# Substitutions in a nanobody against a bacterial OmpA family protein

Target, OmpA family protein: MELGLAGAKLTSSEIYTQLKASGHVSIYGIYFDFDKADIKPESEPTLREIAKFLKENPHIKLYVVGHTDNVGKLEYNMELSRRRAEAVVRELTEKYGISKDRLRAFGVGPLAPVSSNSTEEGRAKNRRVELVEQ

Starting nanobody (VHH, numbered sequentially): QVKLEESGGGLVQAGGSLRLSCAASGRTDLILAVGWFRQTPGKERELVAAIIFIGDRTHYADSVKGRFTISRDNAKSTVYLQMNSLKPEDTAVYYCAANNRRTSTLYWGPGTQVTVSS

The two are predicted to dock like this:
């Protein structure tokens, strides 16, 4: 099962704008299989935009924060979200050349929903990776 | 190691208010988020409110929106849950939990009883 919203798309310019306006931005174009932390190839366009943003703004450091919906055990989702955030950092550093000292991964599981978990649409919005300016 | 301790529970009439405290000690620099959960007998703990320390963002369950407020005092390493307009269905044991931002381990407090009488 795909854990990000399909079709949600941010450009490097939009990432910059949202980070300066609110200090964080939700990313929906990074996809994982159900119960897995391996990044699916469909995530590549989104990862390129994040990497472009970071290269254009070399002074910016980010937290990469993983989120889940509320399905499953709480402690398991805490770990899954951390592993997914770590996978994003690893991809950006190893494949896109972003310096490791600019990125830190965290997972908060289902503790910070942005939509109701009572509907699948809301759960899909909660399954996200978030960038937060340090 | 992080240790959490809740306080402020008790018996209150419907329509009343209570303020719960979740005091953290030890390696409080490891905490990224604190959630308040509640549990009635025979049920799983449900998330009531949470605060994420990055940006002080808050979340509330639909059943408590507008009545409960989560906040923190970093100087005292304490997170509060202000509970207003309490209802009998708010009766539960309330727990705070904090994450370990490096390991994703959750630290739990021992819980505090809130009883709302009609």
């Amino acid at each position: 099962m795909e854990l990000g919203l399909a079709g949600a798309k941010l450009t490097s310019s939009e990432i910059y704008t949202q980070l300066k306006a609110s200090g964080h931005v939700s990313i929906y174009g990074i996809y994982f299989d159900f119960d897995k932390a391996d990044i699916k190839p469909e995530s590549e366009p989104t990862l390129r935009e994040i990497a472009k943003f970071l290269k254009e703004n070399p002074h910016i450091k980010l937290y990469v924060v993983g989120h889940t919906d509320n399905v499953g055990k709480l402690e398991y989702n805490m770990e899954l979200s951390r592993r997914r955030a770590e996978a994003v950092v690893r991809e950006l550093t190893e494949k896109y050349g972003i310096s490791k000292d600019r990125l830190r991964a965290f997972g908060v599981g289902p503790l910070a929903p942005v939509s109701s978990n009572s509907t699948e649409e809301g759960r899909a919005k909660n399954r996200r990776v978030e960038l937060v300016e340090q | 190691q992080v240790k959490l301790e809740e306080s402020g529970g008790g018996l209150v009439q419907a329509g009343g208010s209570l303020r719960l405290s979740c005091a953290a000690s030890g390696r409080t620099d490891l905490i990224l988020a604190v959630g308040w959960f509640r549990q009635t007998p025979g049920k799983e703990r449900e998330l009531v409110a949470a605060i994420i320390f990055i940006g002080d963002r808050t979340h509330y369950a639909d059943s408590v929106k507008g009545r409960f407020t989560i906040s923190r005092d970093n100087a005292k390493s304490t997170v509060y849950l202000q509970m207003n307009s309490l209802k009998p269905e708010d009766t539960a044991v309330y727990y705070c939990a904090a994450n370990n931002r490096r390991t994703s381990t959750l630290y739990w407090g021992p819980g505090t009883q809130v009883t709302v009488s009609s």

All structures and all gains, losses and neutral effects described here were computed, not measured.

## 1. N99R

Binder N99, in CDR3, rested against M78 on a target helix. Benchmarked against the template (the best design so far, here the starting nanobody), the mutant ranked far lower for predicted binding. No reliable complex emerged, possibly because arginine was too long for the space beside M78.

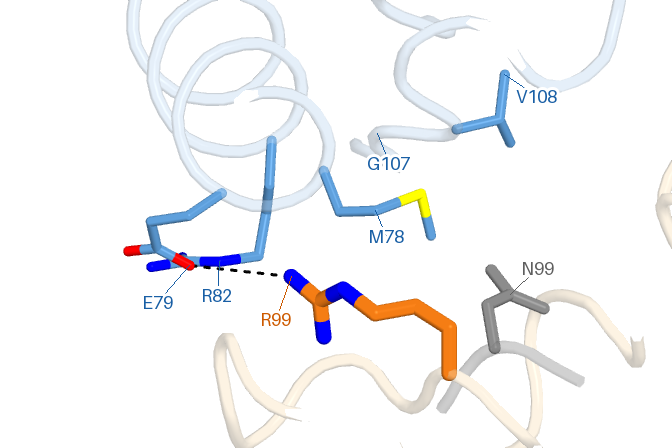
N99R near target M78, R82 and G107, with the old side chain in gray, the new in orange and target residues in blue. Throughout, dashed lines are the polar contacts of just the one model drawn; some don't hold up in repeat predictions, and the text doesn't count them.

## 2. A50F

A50, in the binder's CDR2, touched target loop residue L111. The mutant was predicted to bind much less strongly and could not be placed with confidence. Binder F37 and L47 already flanked L111, probably leaving no room for a ring.

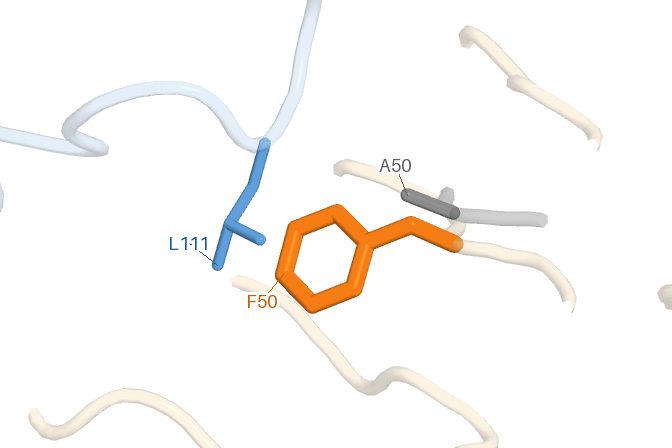
A50F beside target L111.

## 3. R101L

Binder R101, in CDR3, lay against target strand residue F106, close to the like charge of target R104. In the modelled complex, the substitution reduced affinity. Leucine kept the F106 contact, but binder N99 left target M78, and binder S104 exchanged its hydrogen bond to the M78 backbone for one to target E79. Removing the apparent repulsion seemingly did not compensate for disturbing the loop.

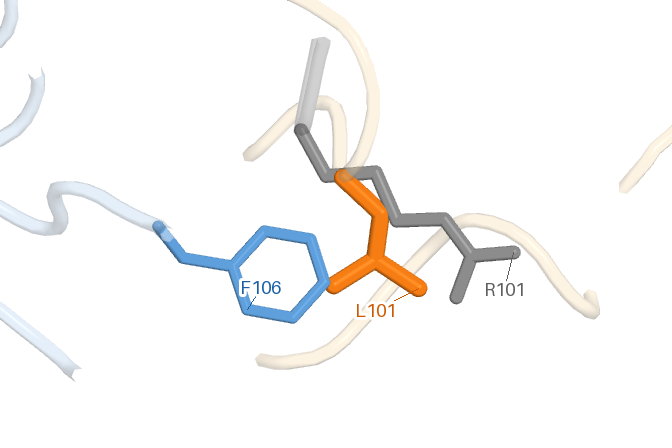
R101L beside target F106.

## 4. R102D

The next CDR3 residue, R102, only grazed target R82. The mutant ranked above the template for predicted binding and replaced it. D102 formed a salt bridge with target R104, suggesting that an acid suited this basic patch better than another positive charge.

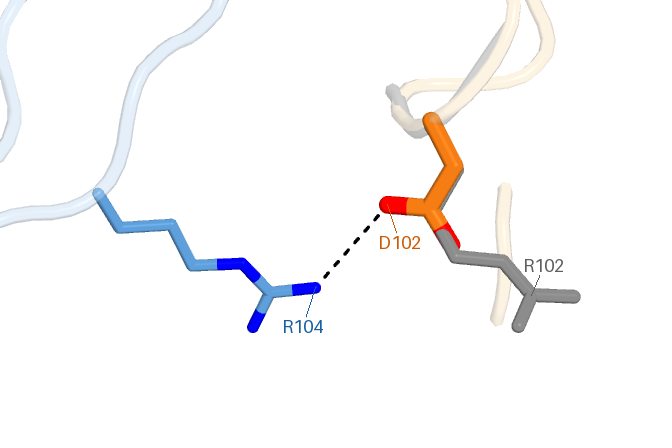
R102D beside target R104.

## 5. G55D

G55, in the binder's CDR2, had no persistent target contact. The mutant was expected to bind much more strongly and became the template, now R102D+G55D. D55 leaned on target V132, binder H59 reached target A112, and binder N99 hydrogen-bonded to the backbone of target G107. These modest additions did not readily explain so large a gain, although replacing glycine may have steadied the loop.

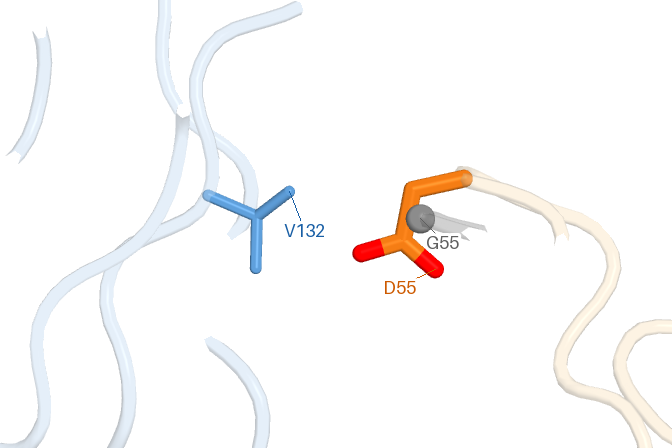
G55D beside target V132.

## 6. H59I

Binder H59, in CDR2, sat against target loop residues A112 and P113 and hydrogen-bonded to the P113 backbone. The substitution sharply reduced computed affinity, and no dependable binding arrangement was found. Isoleucine's branched, nonpolar side chain could supply neither histidine's flat surface nor its hydrogen bonding, and either loss may have mattered.

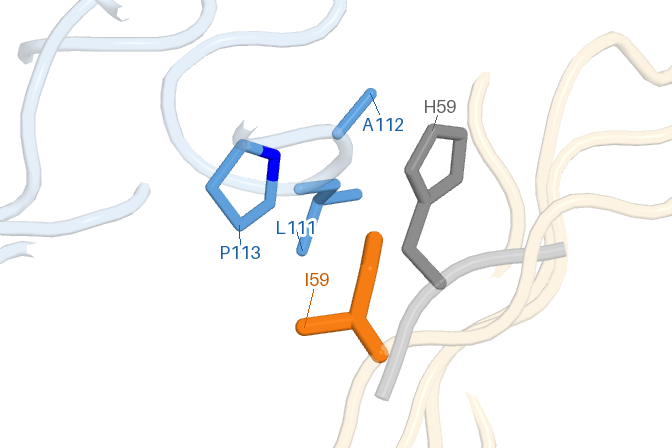
H59I near target L111, A112 and P113.

## 7. N99A

In the template, binder N99 touched target M78 and hydrogen-bonded to the target G107 backbone. The mutant ranked higher for predicted binding, making R102D+G55D+N99A the template. Alanine scarcely reached M78, but binder S104 moved its hydrogen bond from the backbone of M78 to that of G107, and the binder T103 backbone bonded to target R82. Given the arginine result, a small residue here probably let CDR3 settle more favorably.

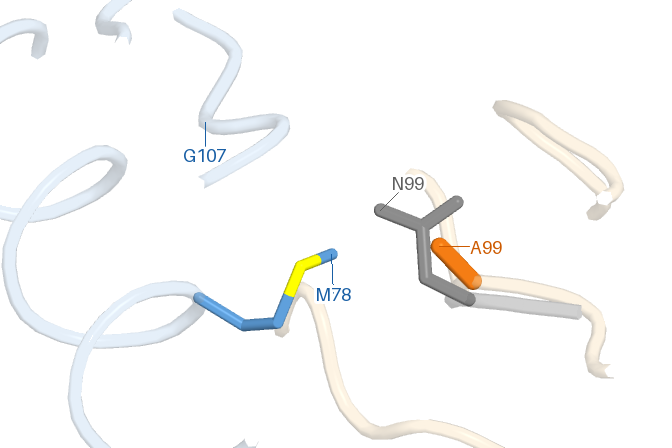
N99A near target M78 and G107.

## 8. I54E

I54, in the binder's CDR2, covered Y63, F106 and V132 on the target's strands. The mutant was predicted to bind far more weakly and yielded no trustworthy pose. Burying a carboxylate against this hydrophobic patch would likely have cost both packing and hydration.

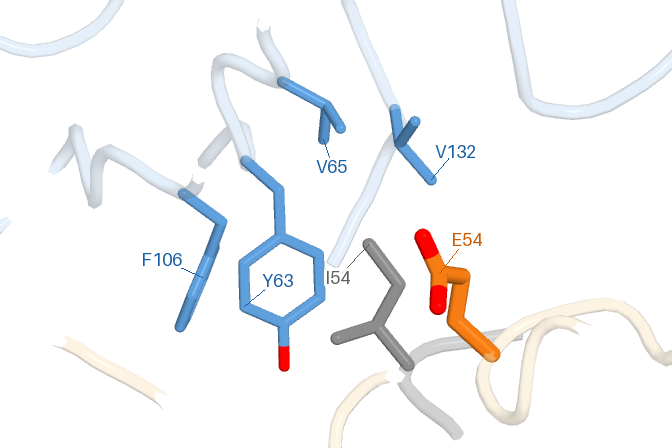
I54E near target Y63, V65, F106 and V132.

## 9. R101W

Binder R101 still lay on target F106 near target R104. In the model, tryptophan greatly reduced affinity. It touched target Y63 as well as F106, but the salt bridge from binder D102 was lost, along with hydrogen bonds from binder T103 to target R82 and binder R57 to target H24. The bulky ring apparently gained contact at its neighbors' expense.

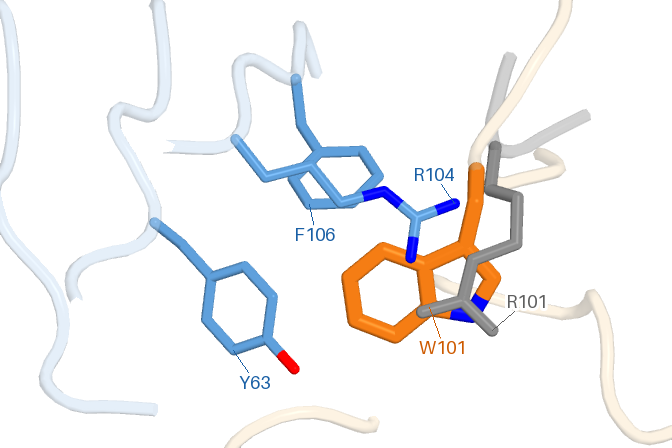
R101W near target Y63, R104 and F106.

## 10. L106Y

Binder L106, in CDR3, nestled against target helix residues L74 and M78. The mutant ranked below the template for predicted binding. Tyrosine kept both contacts and added target L111, but the D102 salt bridge disappeared, binder I54 left target V132, and binder D62 lost its hydrogen bond to target S116. These scattered losses suggested that the larger side chain shifted the whole nanobody.

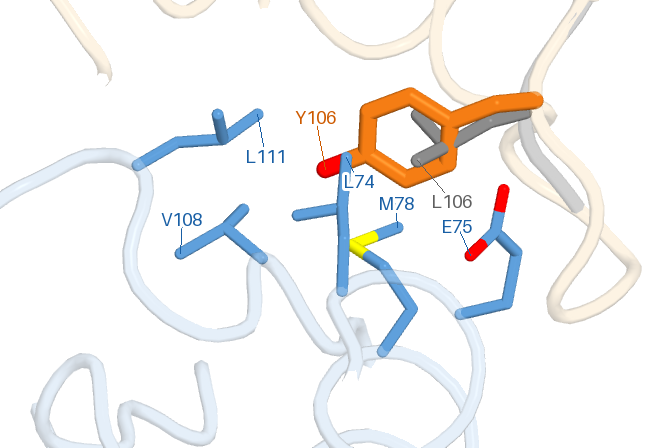
L106Y near target L74, E75, M78 and L111.

## 11. R101K

This substitution kept the positive charge of binder R101, which rested on target F106 near target R104. The mutant was expected to bind about as strongly as the template, which was retained. Lysine preserved the F106 contact and left the other contacts intact, suggesting that a long, flexible, basic side chain sufficed.

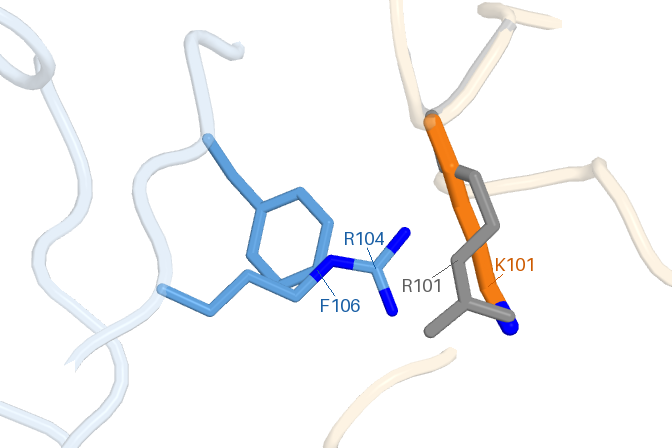
R101K beside target R104 and F106.

## 12. R101L

Leucine again replaced binder R101 on target F106, this time in the R102D+G55D+N99A background. The modelled loss of affinity was large. L101 touched target R104 and F106, while in CDR2, A50, I52 and R57 lost contacts with target L111, V108 and H24, respectively. The effect therefore seemed to spread well beyond the substituted position.

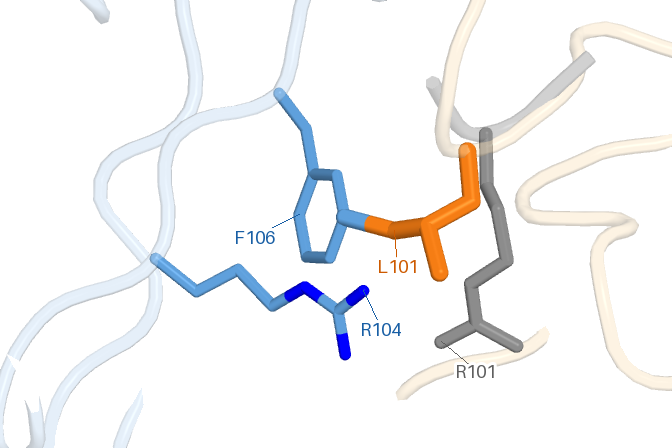
R101L beside target R104 and F106.

## 13. T103M

Binder T103, in CDR3, hydrogen-bonded to target R82 through its backbone. The mutant ranked lower than the template for predicted binding. Methionine only brushed R82, and binder S104 lost both its R82 contact and its bond to the target G107 backbone. The β-branched threonine may have held the loop in the shape these contacts required.

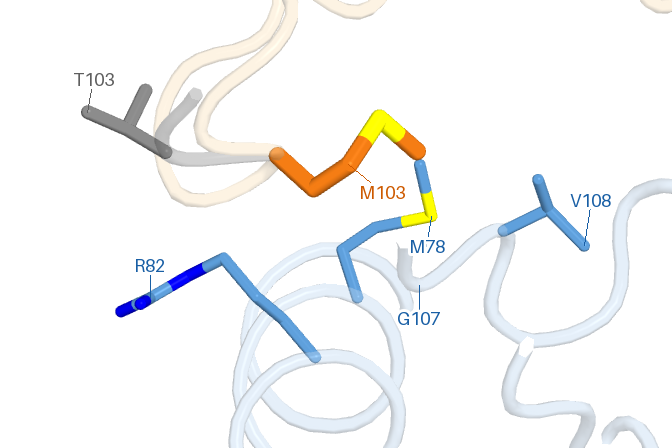
T103M near target M78, R82 and G107.

## 14. S104A

Binder S104, in CDR3, touched target M78 and R82 and hydrogen-bonded to the target G107 backbone. The mutant was predicted to bind about equally well, and the template stayed unchanged. Alanine kept both packing contacts without the hydrogen bond, implying that the hydroxyl contributed little net benefit.

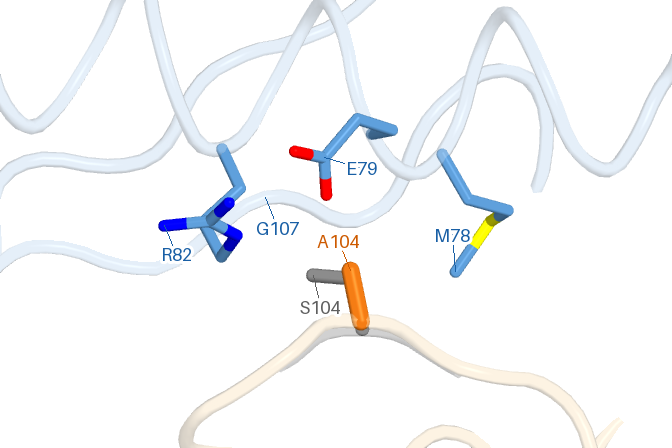
S104A near target M78, R82 and G107.

## 15. D102G

Binder D102 formed the salt bridge with target R104. Its replacement by glycine markedly reduced computed affinity. G102 made no lasting contact, binder T103 and S104 both left target R82, and S104 lost its bond to target G107. Loss of the charge pair and added loop flexibility probably both contributed.

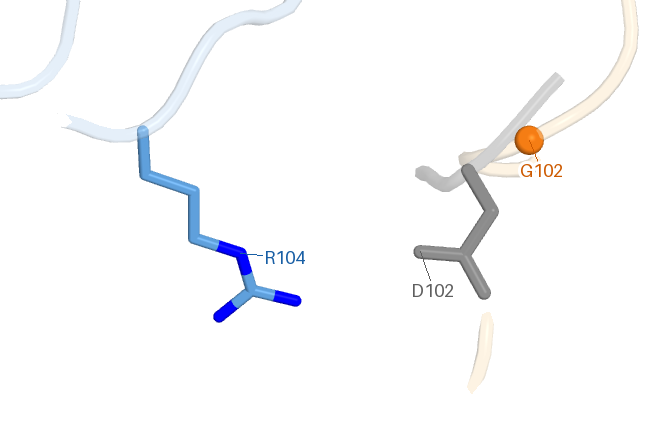
D102G beside target R104.

## 16. L106F

Phenylalanine replaced binder L106, which lay against target L74 and M78. Relative to the template, the mutant ranked lower for predicted binding. The ring also reached target E75 and L111, and its backbone bonded to E75, but binder I54 left target V132 and binder T103 and S104 left target R82. The resemblance to L106Y pointed to ring bulk, rather than the tyrosine hydroxyl, as the likely cause.

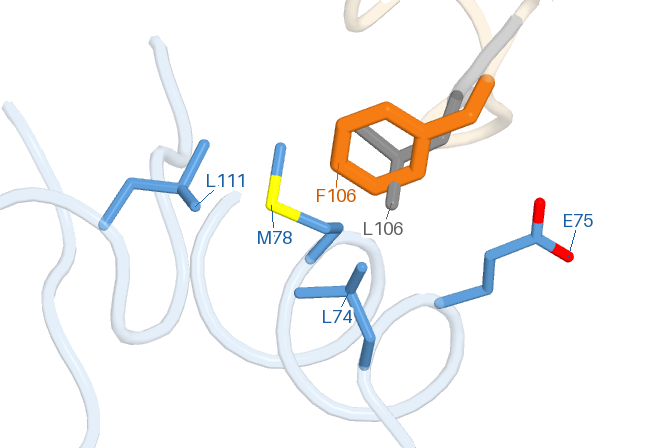
L106F near target L74, E75, M78 and L111.

## 17. R101H

Histidine replaced binder R101, which lay on target F106 beside target R104. The mutant was expected to bind much less strongly. H101 kept the F106 contact and hydrogen-bonded to R104, but the D102 salt bridge and the hydrogen bonds of binder D62 and T103 were lost. The short, mostly uncharged ring may have competed with D102 for R104. Only lysine had matched arginine here, although the contacts did not show why a positive charge should be preferred.

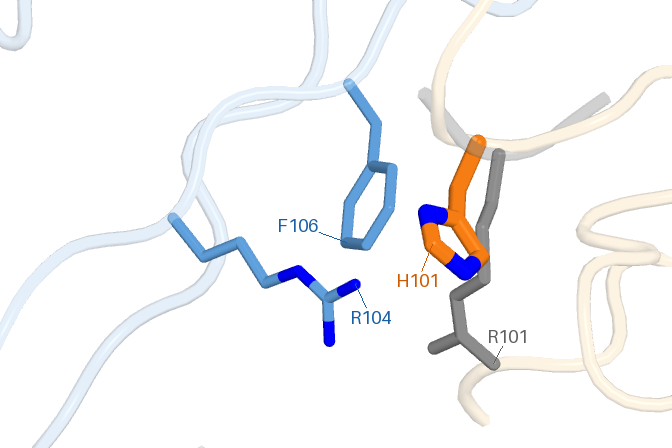
R101H beside target R104 and F106.

## Final design and target preferences

The best design, R102D+G55D+N99A, ranked far above the starting nanobody for predicted binding and had a confidently modelled interface.

Final sequence: QVKLEESGGGLVQAGGSLRLSCAASGRTDLILAVGWFRQTPGKERELVAAIIFIDDRTHYADSVKGRFTISRDNAKSTVYLQMNSLKPEDTAVYYCAAANRDTSTLYWGPGTQVTVSS

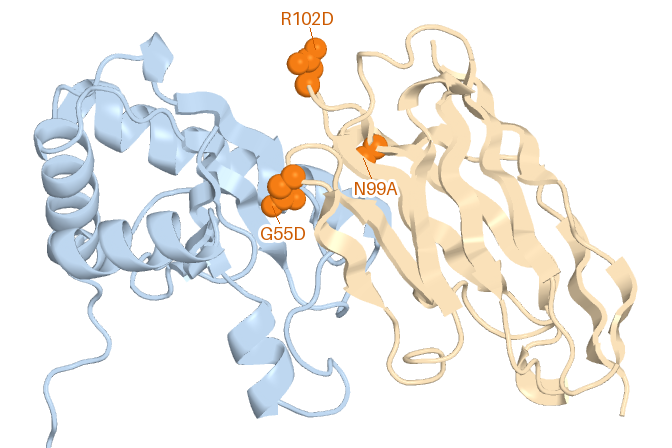
The final complex, with the target in pale blue, the binder in pale orange and the side chains differing from the start as orange spheres.

The predictions favored close-fitting hydrophobic contacts: binder I54 on target Y63, F106 and V132, binder L106 on target L74 and M78, and a small residue at binder position 50 against target L111. Binder L32, F37, L47, I52 and W108 completed this surface, and binder R57 paired with target E130, but these were not varied.

In CDR2, the models preferred aspartate to glycine at 55 and histidine to isoleucine at 59. In CDR3, they favored alanine at 99, arginine or lysine at 101, aspartate at 102 to pair with target R104, threonine at 103, and serine or alanine at 104.

They disfavored bulk at binder positions 50 and 99, an acid at 54, glycine at 102, aromatic rings at 106 and every uncharged replacement tried at 101. Extra local contacts repeatedly came with weaker predicted binding when established contacts elsewhere were lost.